Q: What surface does this minibinder cover on its target, bacterial integration host factor subunit alpha?

The target sequence is: MTLTKADIIARVYANGQLTKAEAADSIEESLRLIKEALGSGDEVLVSGFGKWSVRDKNQRRGRNPQTGDPLTLPPRRVVTFRPSRVLKAKIQP

The starting binder is: SPPLSDEEAEEILENILDLLARFSPALARHIRSEIEKMIAGGVSAAQIVENAYLVQSKKGEADEAEDALLDLLAGILDAKDKYLLNQ

Here is the predicted structure of the unmutated complex.
């Protein structure tokens, strides 16, 4: 379903505008910058499309499904996508 | 609500390209060229935006920030395979 990083790099340099090394560099720099923005807590917004932001999933209590014993789920950070309300209404009314 | 027009979709694509250009002008130029090729080949701007939206909305959450960008690019670049092959 989803293209890998290597697939995307190959498509960028297959156009012939960039060498393979330049394509890899441009994608790696873009990945670094979005990681930096989201990692610092900033939102990444595309007007009319949506925004990405980091959400903390706090430590939670759960249960081992095999034994029923209490289980603590560790905290983690996830990136969520929140679509533009207008776009969502037009595509998924 | 009316369907996404090509004019609205073109504005959204320009905003996506503006974001990409802030990361890498070379990447943005390439993605713009790919969008132009797809449109010349018969994929509408609305179809490109719709595919990018659907890829993002199906995931909901990602464990890494890299996936946000990679999924955006995949949604744009895969639109030709989805819409041209199914015509």
């Amino acid at each position: 379903m989803t293209l890998t990083k290597a697939d995307i790099i190959a498509r960028v340099y297959a156009n012939g505008q960039l060498t393979k090394a330049e394509a890899a560099d441009s994608i790696e720099e873009s990945l670094r910058l979005i990681k930096e923005a989201l990692g610092s807590g900033d939102e990444v917004l595309v007007s009319g499309f949506g925004k990405w932001s980091v959400r903390d999933k706090n430590q939670r209590r759960g249960r081992n499904p095999q034994t029923g014993d209490p289980l603590t789920l560790p905290p983690r950070r996830v990136v969520t996508f929140r679509p533009s309300r207008v776009l969502k209404a037009k595509i998924q009314p | 609500s009316p369907p996404l027009s090509d004019e609205e979709a073109e504005e959204i694509l320009e905003n996506i390209l503006d974001l990409l250009a802030r990361f890498s002008p070379a990447l943005a130029r390439h993605i713009r060229s790919e969008i132009e090729k797809m449109i010349a080949g018969g994929v509408s701007a609305a179809q490109i935006v719709e595919n990018a939206y659907l890829v993002q909305s199906k995931k909901g959450e990602a464990d890494e920030a890299e996936d946000a960008l990679l999924d955006l690019l995949a949604g744009i670049l895969d639109a030709k395979d989805k819409y041209l092959l199914n015509q």

A: It covers a broad, largely hydrophobic surface formed by the target's helices and strands, including F49, W52 and F81, with basic residues such as R11, K35 and K57 alongside. All structures and binding outcomes here are predictions from modeled complexes, not measurements.

Q: Taking the start as the running best, what is the expected effect of the binder mutation Y53->F?

A: Binding is expected to stay about the same, so the start stands. This helix 3 ring loses its hydrogen bond to target Q92, keeps its packing and adds target F49 and F81. The hydroxyl appears dispensable.

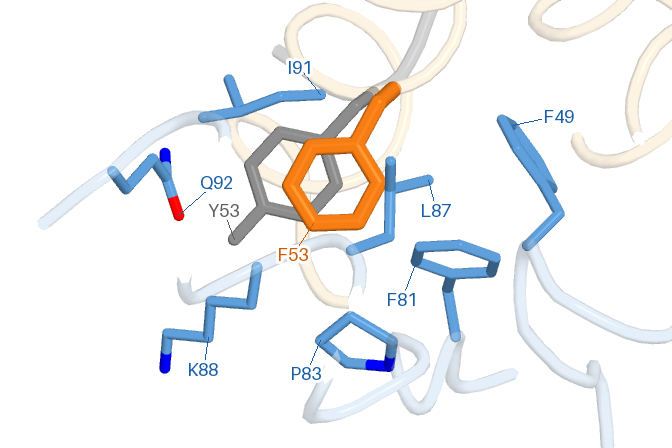
Y53->F near target F49, F81 and Q92, with the old side chain gray, the new one orange and target residues blue. These views use one predicted model apiece and draw its polar contacts as dashes; only those that persist from model to model count as bonds in the text.

Q: Should I expect S1->E/D63->L to change binding?

A: It is predicted to leave binding intact, and is not kept. Binder E1 settles against target A89, while loop residue 63 gives up its salt bridge to target R76 and only grazes V78. That bridge seems unnecessary in this pairing.

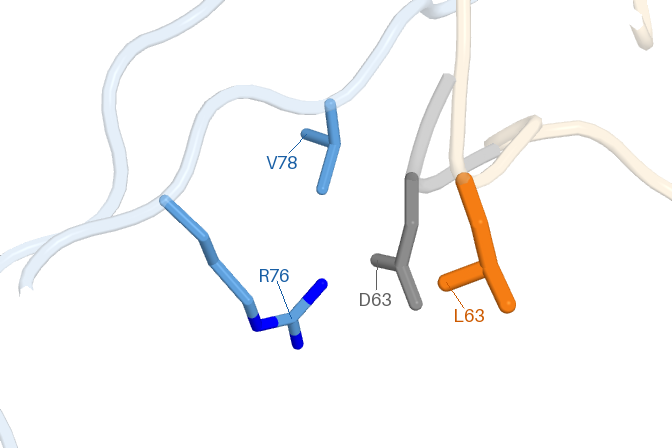
D63->L beside target R76 and V78.

Q: Where does L4->E/D78->L land relative to the running best?

A: Far below it in the predictions, so it is dropped. Binder L4 originally rests on target L87, and D78 pairs with target R11. The variant has no reliable placement. Putting charge against a leucine may be costly, but neither mutation is tested alone.

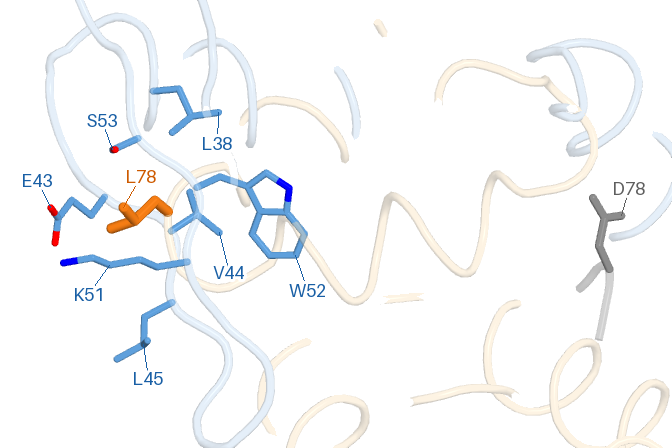
D78->L overlaid on the earlier pose, with target L38, V44 and W52.

Q: How does A62->K/E66->M compare in affinity?

A: Its predicted affinity falls far short, and the start stays. Binder A62 makes a backbone hydrogen bond with target V79, and E66 a salt bridge with target K35. The new contacts are uncertain, but removing an acid and adding a lysine plausibly suits this basic region poorly.

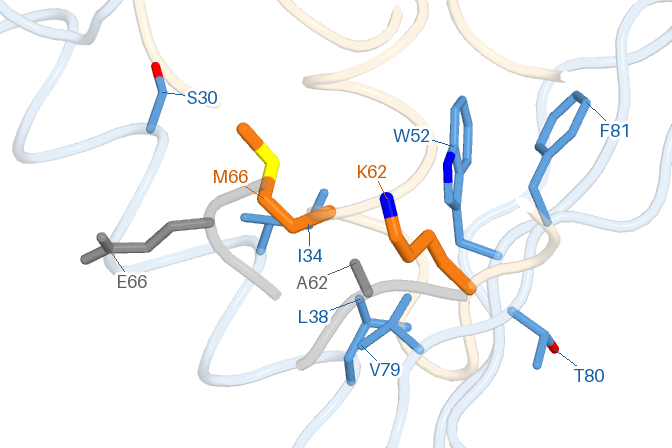
A62->K/E66->M overlaid on the earlier pose, with target I34, L38 and V79.

Q: What effect is expected from I16->L/F23->L?

A: Essentially none on predicted binding, and neither is kept. In helix 1, L16 holds target V46 and adds F49, while L23 retains target S30 but loses L33 and I34. The changes may offset each other.

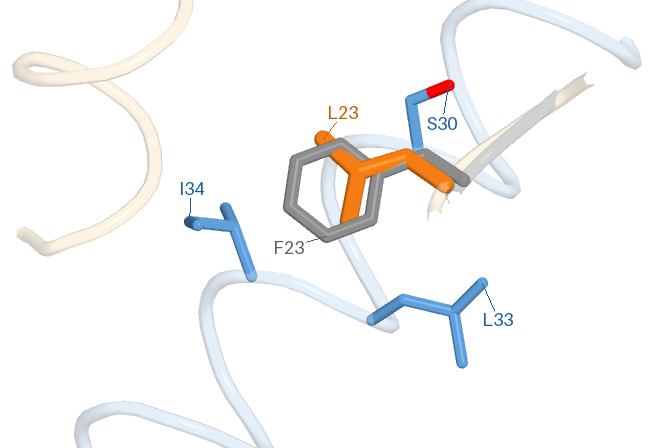
F23->L beside target S30, L33 and I34.

Q: Should S57->M/D78->E leave binding intact or change it?

A: The prediction is a change for the better, making this the running best. Binder S57 hardly reaches the target, whereas methionine lies against its F81 and P83. In helix 4, E78 trades the salt bridge with target R11 for packing on T2 and L3 and a hydrogen bond to the L3 backbone. Longer reach may help at either position.

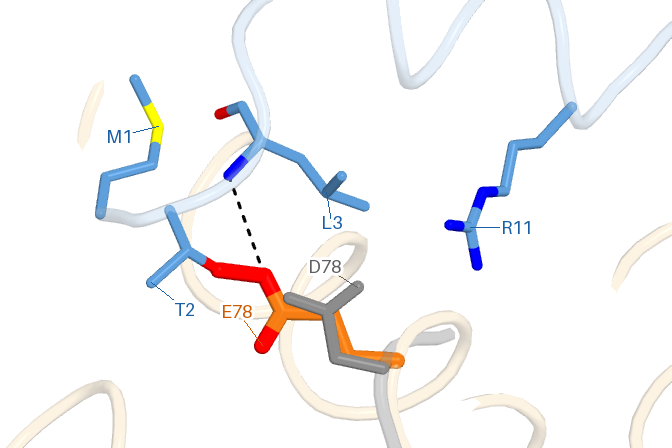
D78->E among target M1, T2, L3 and R11.

Q: Where does F23->L alone land?

A: It is predicted to be on par, so F23 stays. Here leucine touches target S30, L33 and I34, just as phenylalanine does, suggesting that this patch needs no aromatic ring.

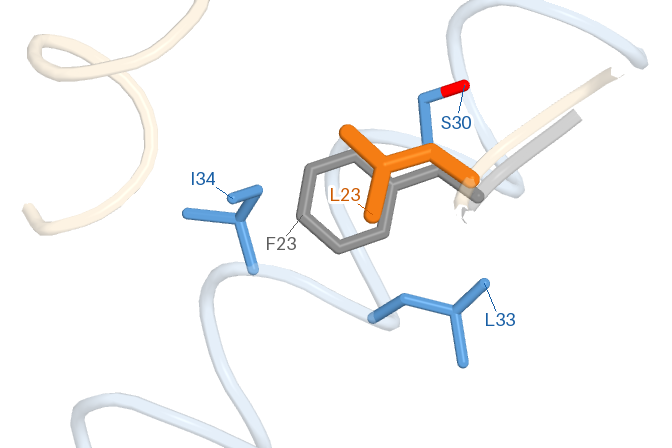
F23->L with target S30, L33 and I34.

Q: How does Q56->Y/L73->E compare with the running best?

A: It falls far short in computed affinity and is discarded. Binder Q56 nestles among target F49, W52 and F81, hydrogen bonding to W52, while L73 meets target I8. No dependable pose emerges for the variant. Tyrosine may crowd the aromatic cluster, glutamate may bury a charge, or both.

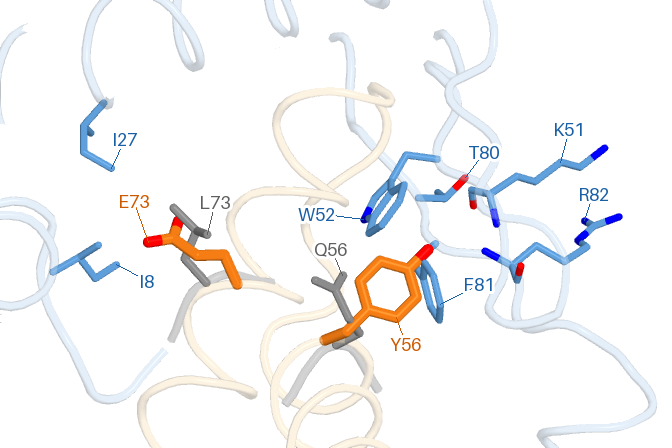
Q56->Y/L73->E overlaid on the earlier pose, with target I8, W52 and F81.

Q: What is the expected effect of E61->D/A62->Y?

A: It is expected to enhance binding, and both mutations carry forward. The shorter acid keeps the salt bridge to target K57 and now hydrogen bonds to T80, while binder Y62 preserves the backbone bond to target V79. The loop may fit the strand better, although helix 4 loses some packing on target L38 and W52. Neither mutation can take sole credit.

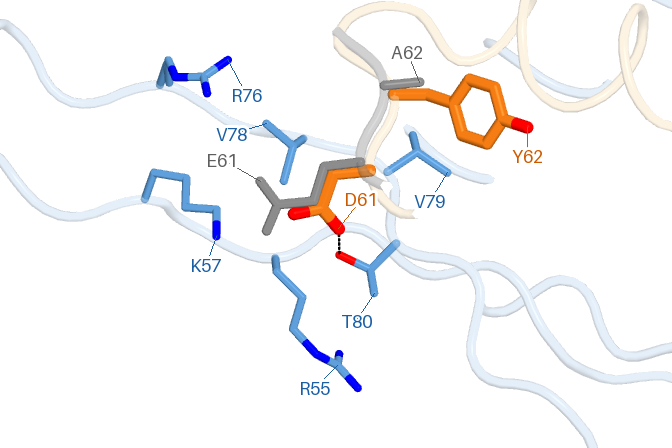
E61->D/A62->Y beside target K57, V78, V79 and T80.

Q: Should I expect V49->A/L69->I to alter binding?

A: Yes, much for the worse in the model, so it is dropped. Alanine no longer reaches target L87, isoleucine loses target S30, and binder Q56 slips off target F49. A smaller side chain and a differently branched one may together loosen the fit.

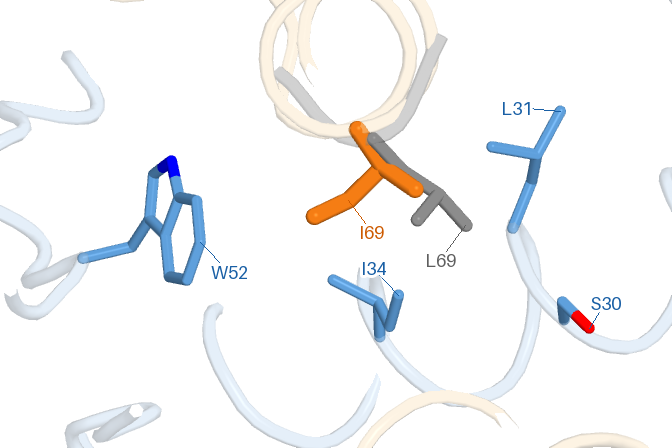
L69->I among target S30, L31, I34 and W52.

Q: Where does E50->D/L70->V land?

A: Below the running best, by prediction, and it is not kept. Binder D50 still touches target I91, but V70 loses target L31 while retaining K5 and I8. Reduced hydrophobic reach is a plausible cause, though this step does not isolate it.

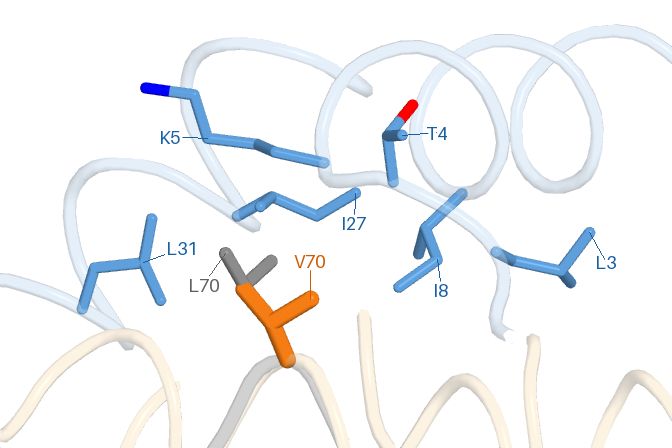
L70->V near target K5, I8 and L31.

Q: How does S33->D compare in affinity?

A: It closely matches the running best in predicted affinity, so serine stays. This helix 2 position goes from brushing target N15 to brushing Q17, probably too little contact to matter.

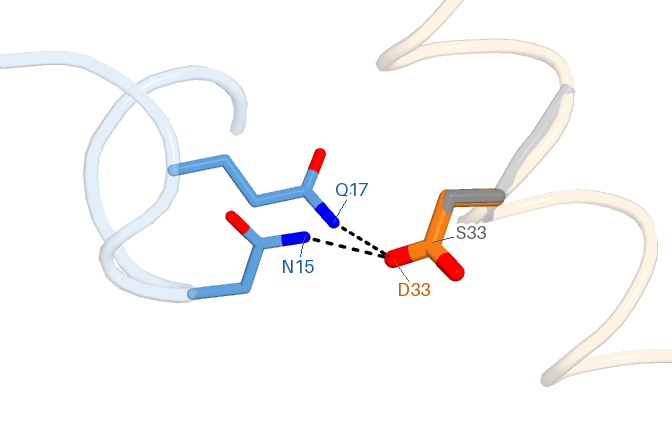
S33->D near target N15 and Q17.

Q: What should I12->F/E78->F do to binding?

A: No appreciable effect is expected, and neither is adopted. Binder F12 keeps target G48 but exchanges F49 for V86 and L87. Binder F78 loses the hydrogen bond to target L3 and lies against L3 and R11. New packing may compensate for what is lost.

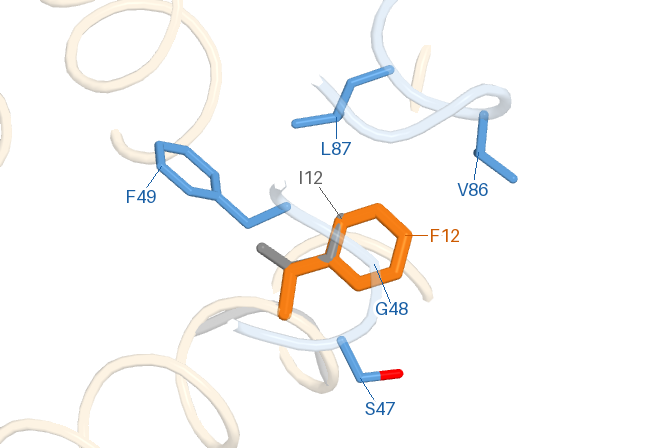
I12->F among target G48, F49, V86 and L87.

Q: Does H30->V leave binding intact or change it?

A: It changes predicted binding for the better and joins the running best. Histidine hydrogen bonds to target N15 and the backbone of R11 and V12. Valine gives up those bonds and fits against target V12, N15, Q17 and L18, while binder S33 gains a hydrogen bond to target N15. Compact nonpolar packing appears to suit this patch better.

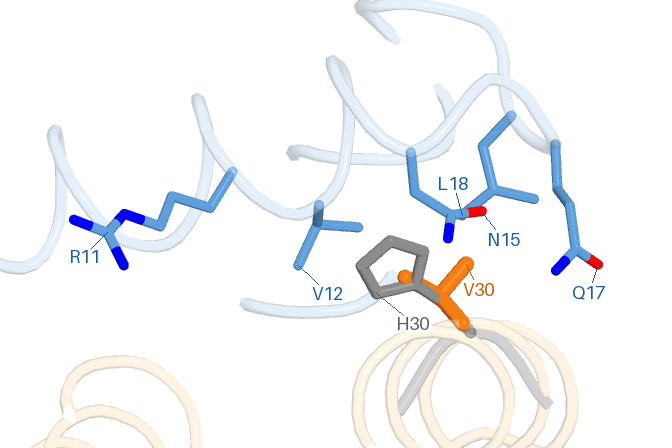
H30->V among target R11, V12, N15, Q17 and L18.

Q: Where does F23->W/A26->L land?

A: Level with the running best in the predictions, so it is not kept. Tryptophan adds target V44 to the existing contacts, and leucine adds target E22 alongside L18, while binder V30 loses target Q17. The extra bulk brings no evident advantage.

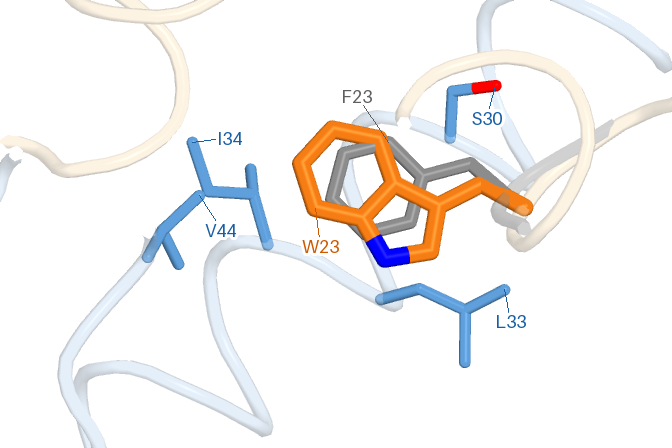
F23->W beside target S30, L33, I34 and V44.

Q: How does L70->I/L72->K compare?

A: Its modeled affinity falls far short, and it is set aside. Binder L70 normally meets target K5, I8 and L31, and L72 covers target F49 and W52. The variant cannot be placed with confidence. Burying lysine against those rings is a likely penalty, though isoleucine may contribute.

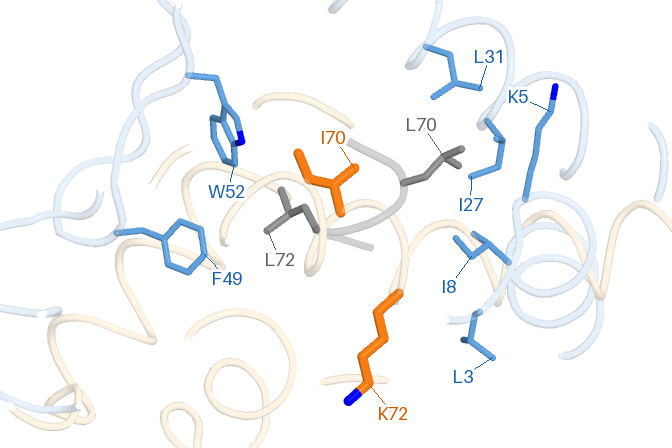
L70->I/L72->K overlaid on the earlier pose, with target I8, L31, F49 and W52.

Q: What is the expected effect of D61->E/A65->P?

A: Predicted binding is about the same, so the running best stands. Binder E61 keeps the salt bridge to target K57 but loses the hydrogen bond to T80. Proline retains target K35 and adds L38 and V79, which may compensate, or that bond may matter little.

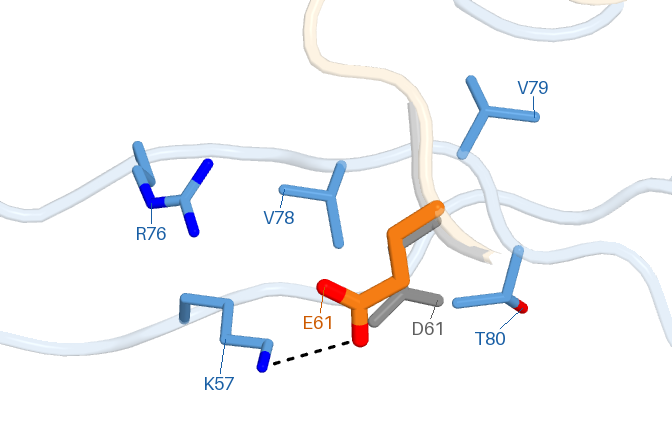
D61->E beside target K57, V78 and T80.

Q: Which design comes out best overall?

A: The one carrying H30->V/S57->M/E61->D/A62->Y/D78->E, predicted to bind far better than the start.

Its sequence is: SPPLSDEEAEEILENILDLLARFSPALARVIRSEIEKMIAGGVSAAQIVENAYLVQMKKGDYDEAEDALLDLLAGILEAKDKYLLNQ

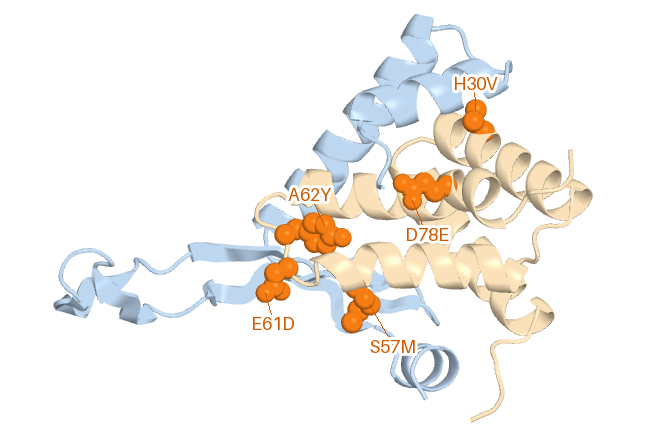
The final complex, with the target pale blue, the binder pale orange and side chains that differ from the start as orange spheres.

Q: What does this target want from a binder?

A: The predictions favor close, mostly nonpolar coverage of target F49, W52 and F81, supplied by binder I12, I16, M57 and L72, with Q56 hydrogen bonding to the tryptophan. Against the target's helices they favor valine at binder positions 30 and 49, an aromatic ring at 53, and leucines at 69, 70 and 73. Binder position 23 accepts hydrophobic side chains of several sizes.

Around that core, they favor acids at binder 61 and 66 facing target K57 and K35, backbone pairing from binder 60 and 62 to the target's strand, and a side chain at 78 long enough to reach target L3.

They argue against charge at binder 4, 72 or 73, a bulky ring at 56, shrinking or rebranching 49, 69 and 70, and adding lysine at 62 while removing the acid at 66. Each of those warnings comes from paired mutations, so the blame at any single position remains an inference.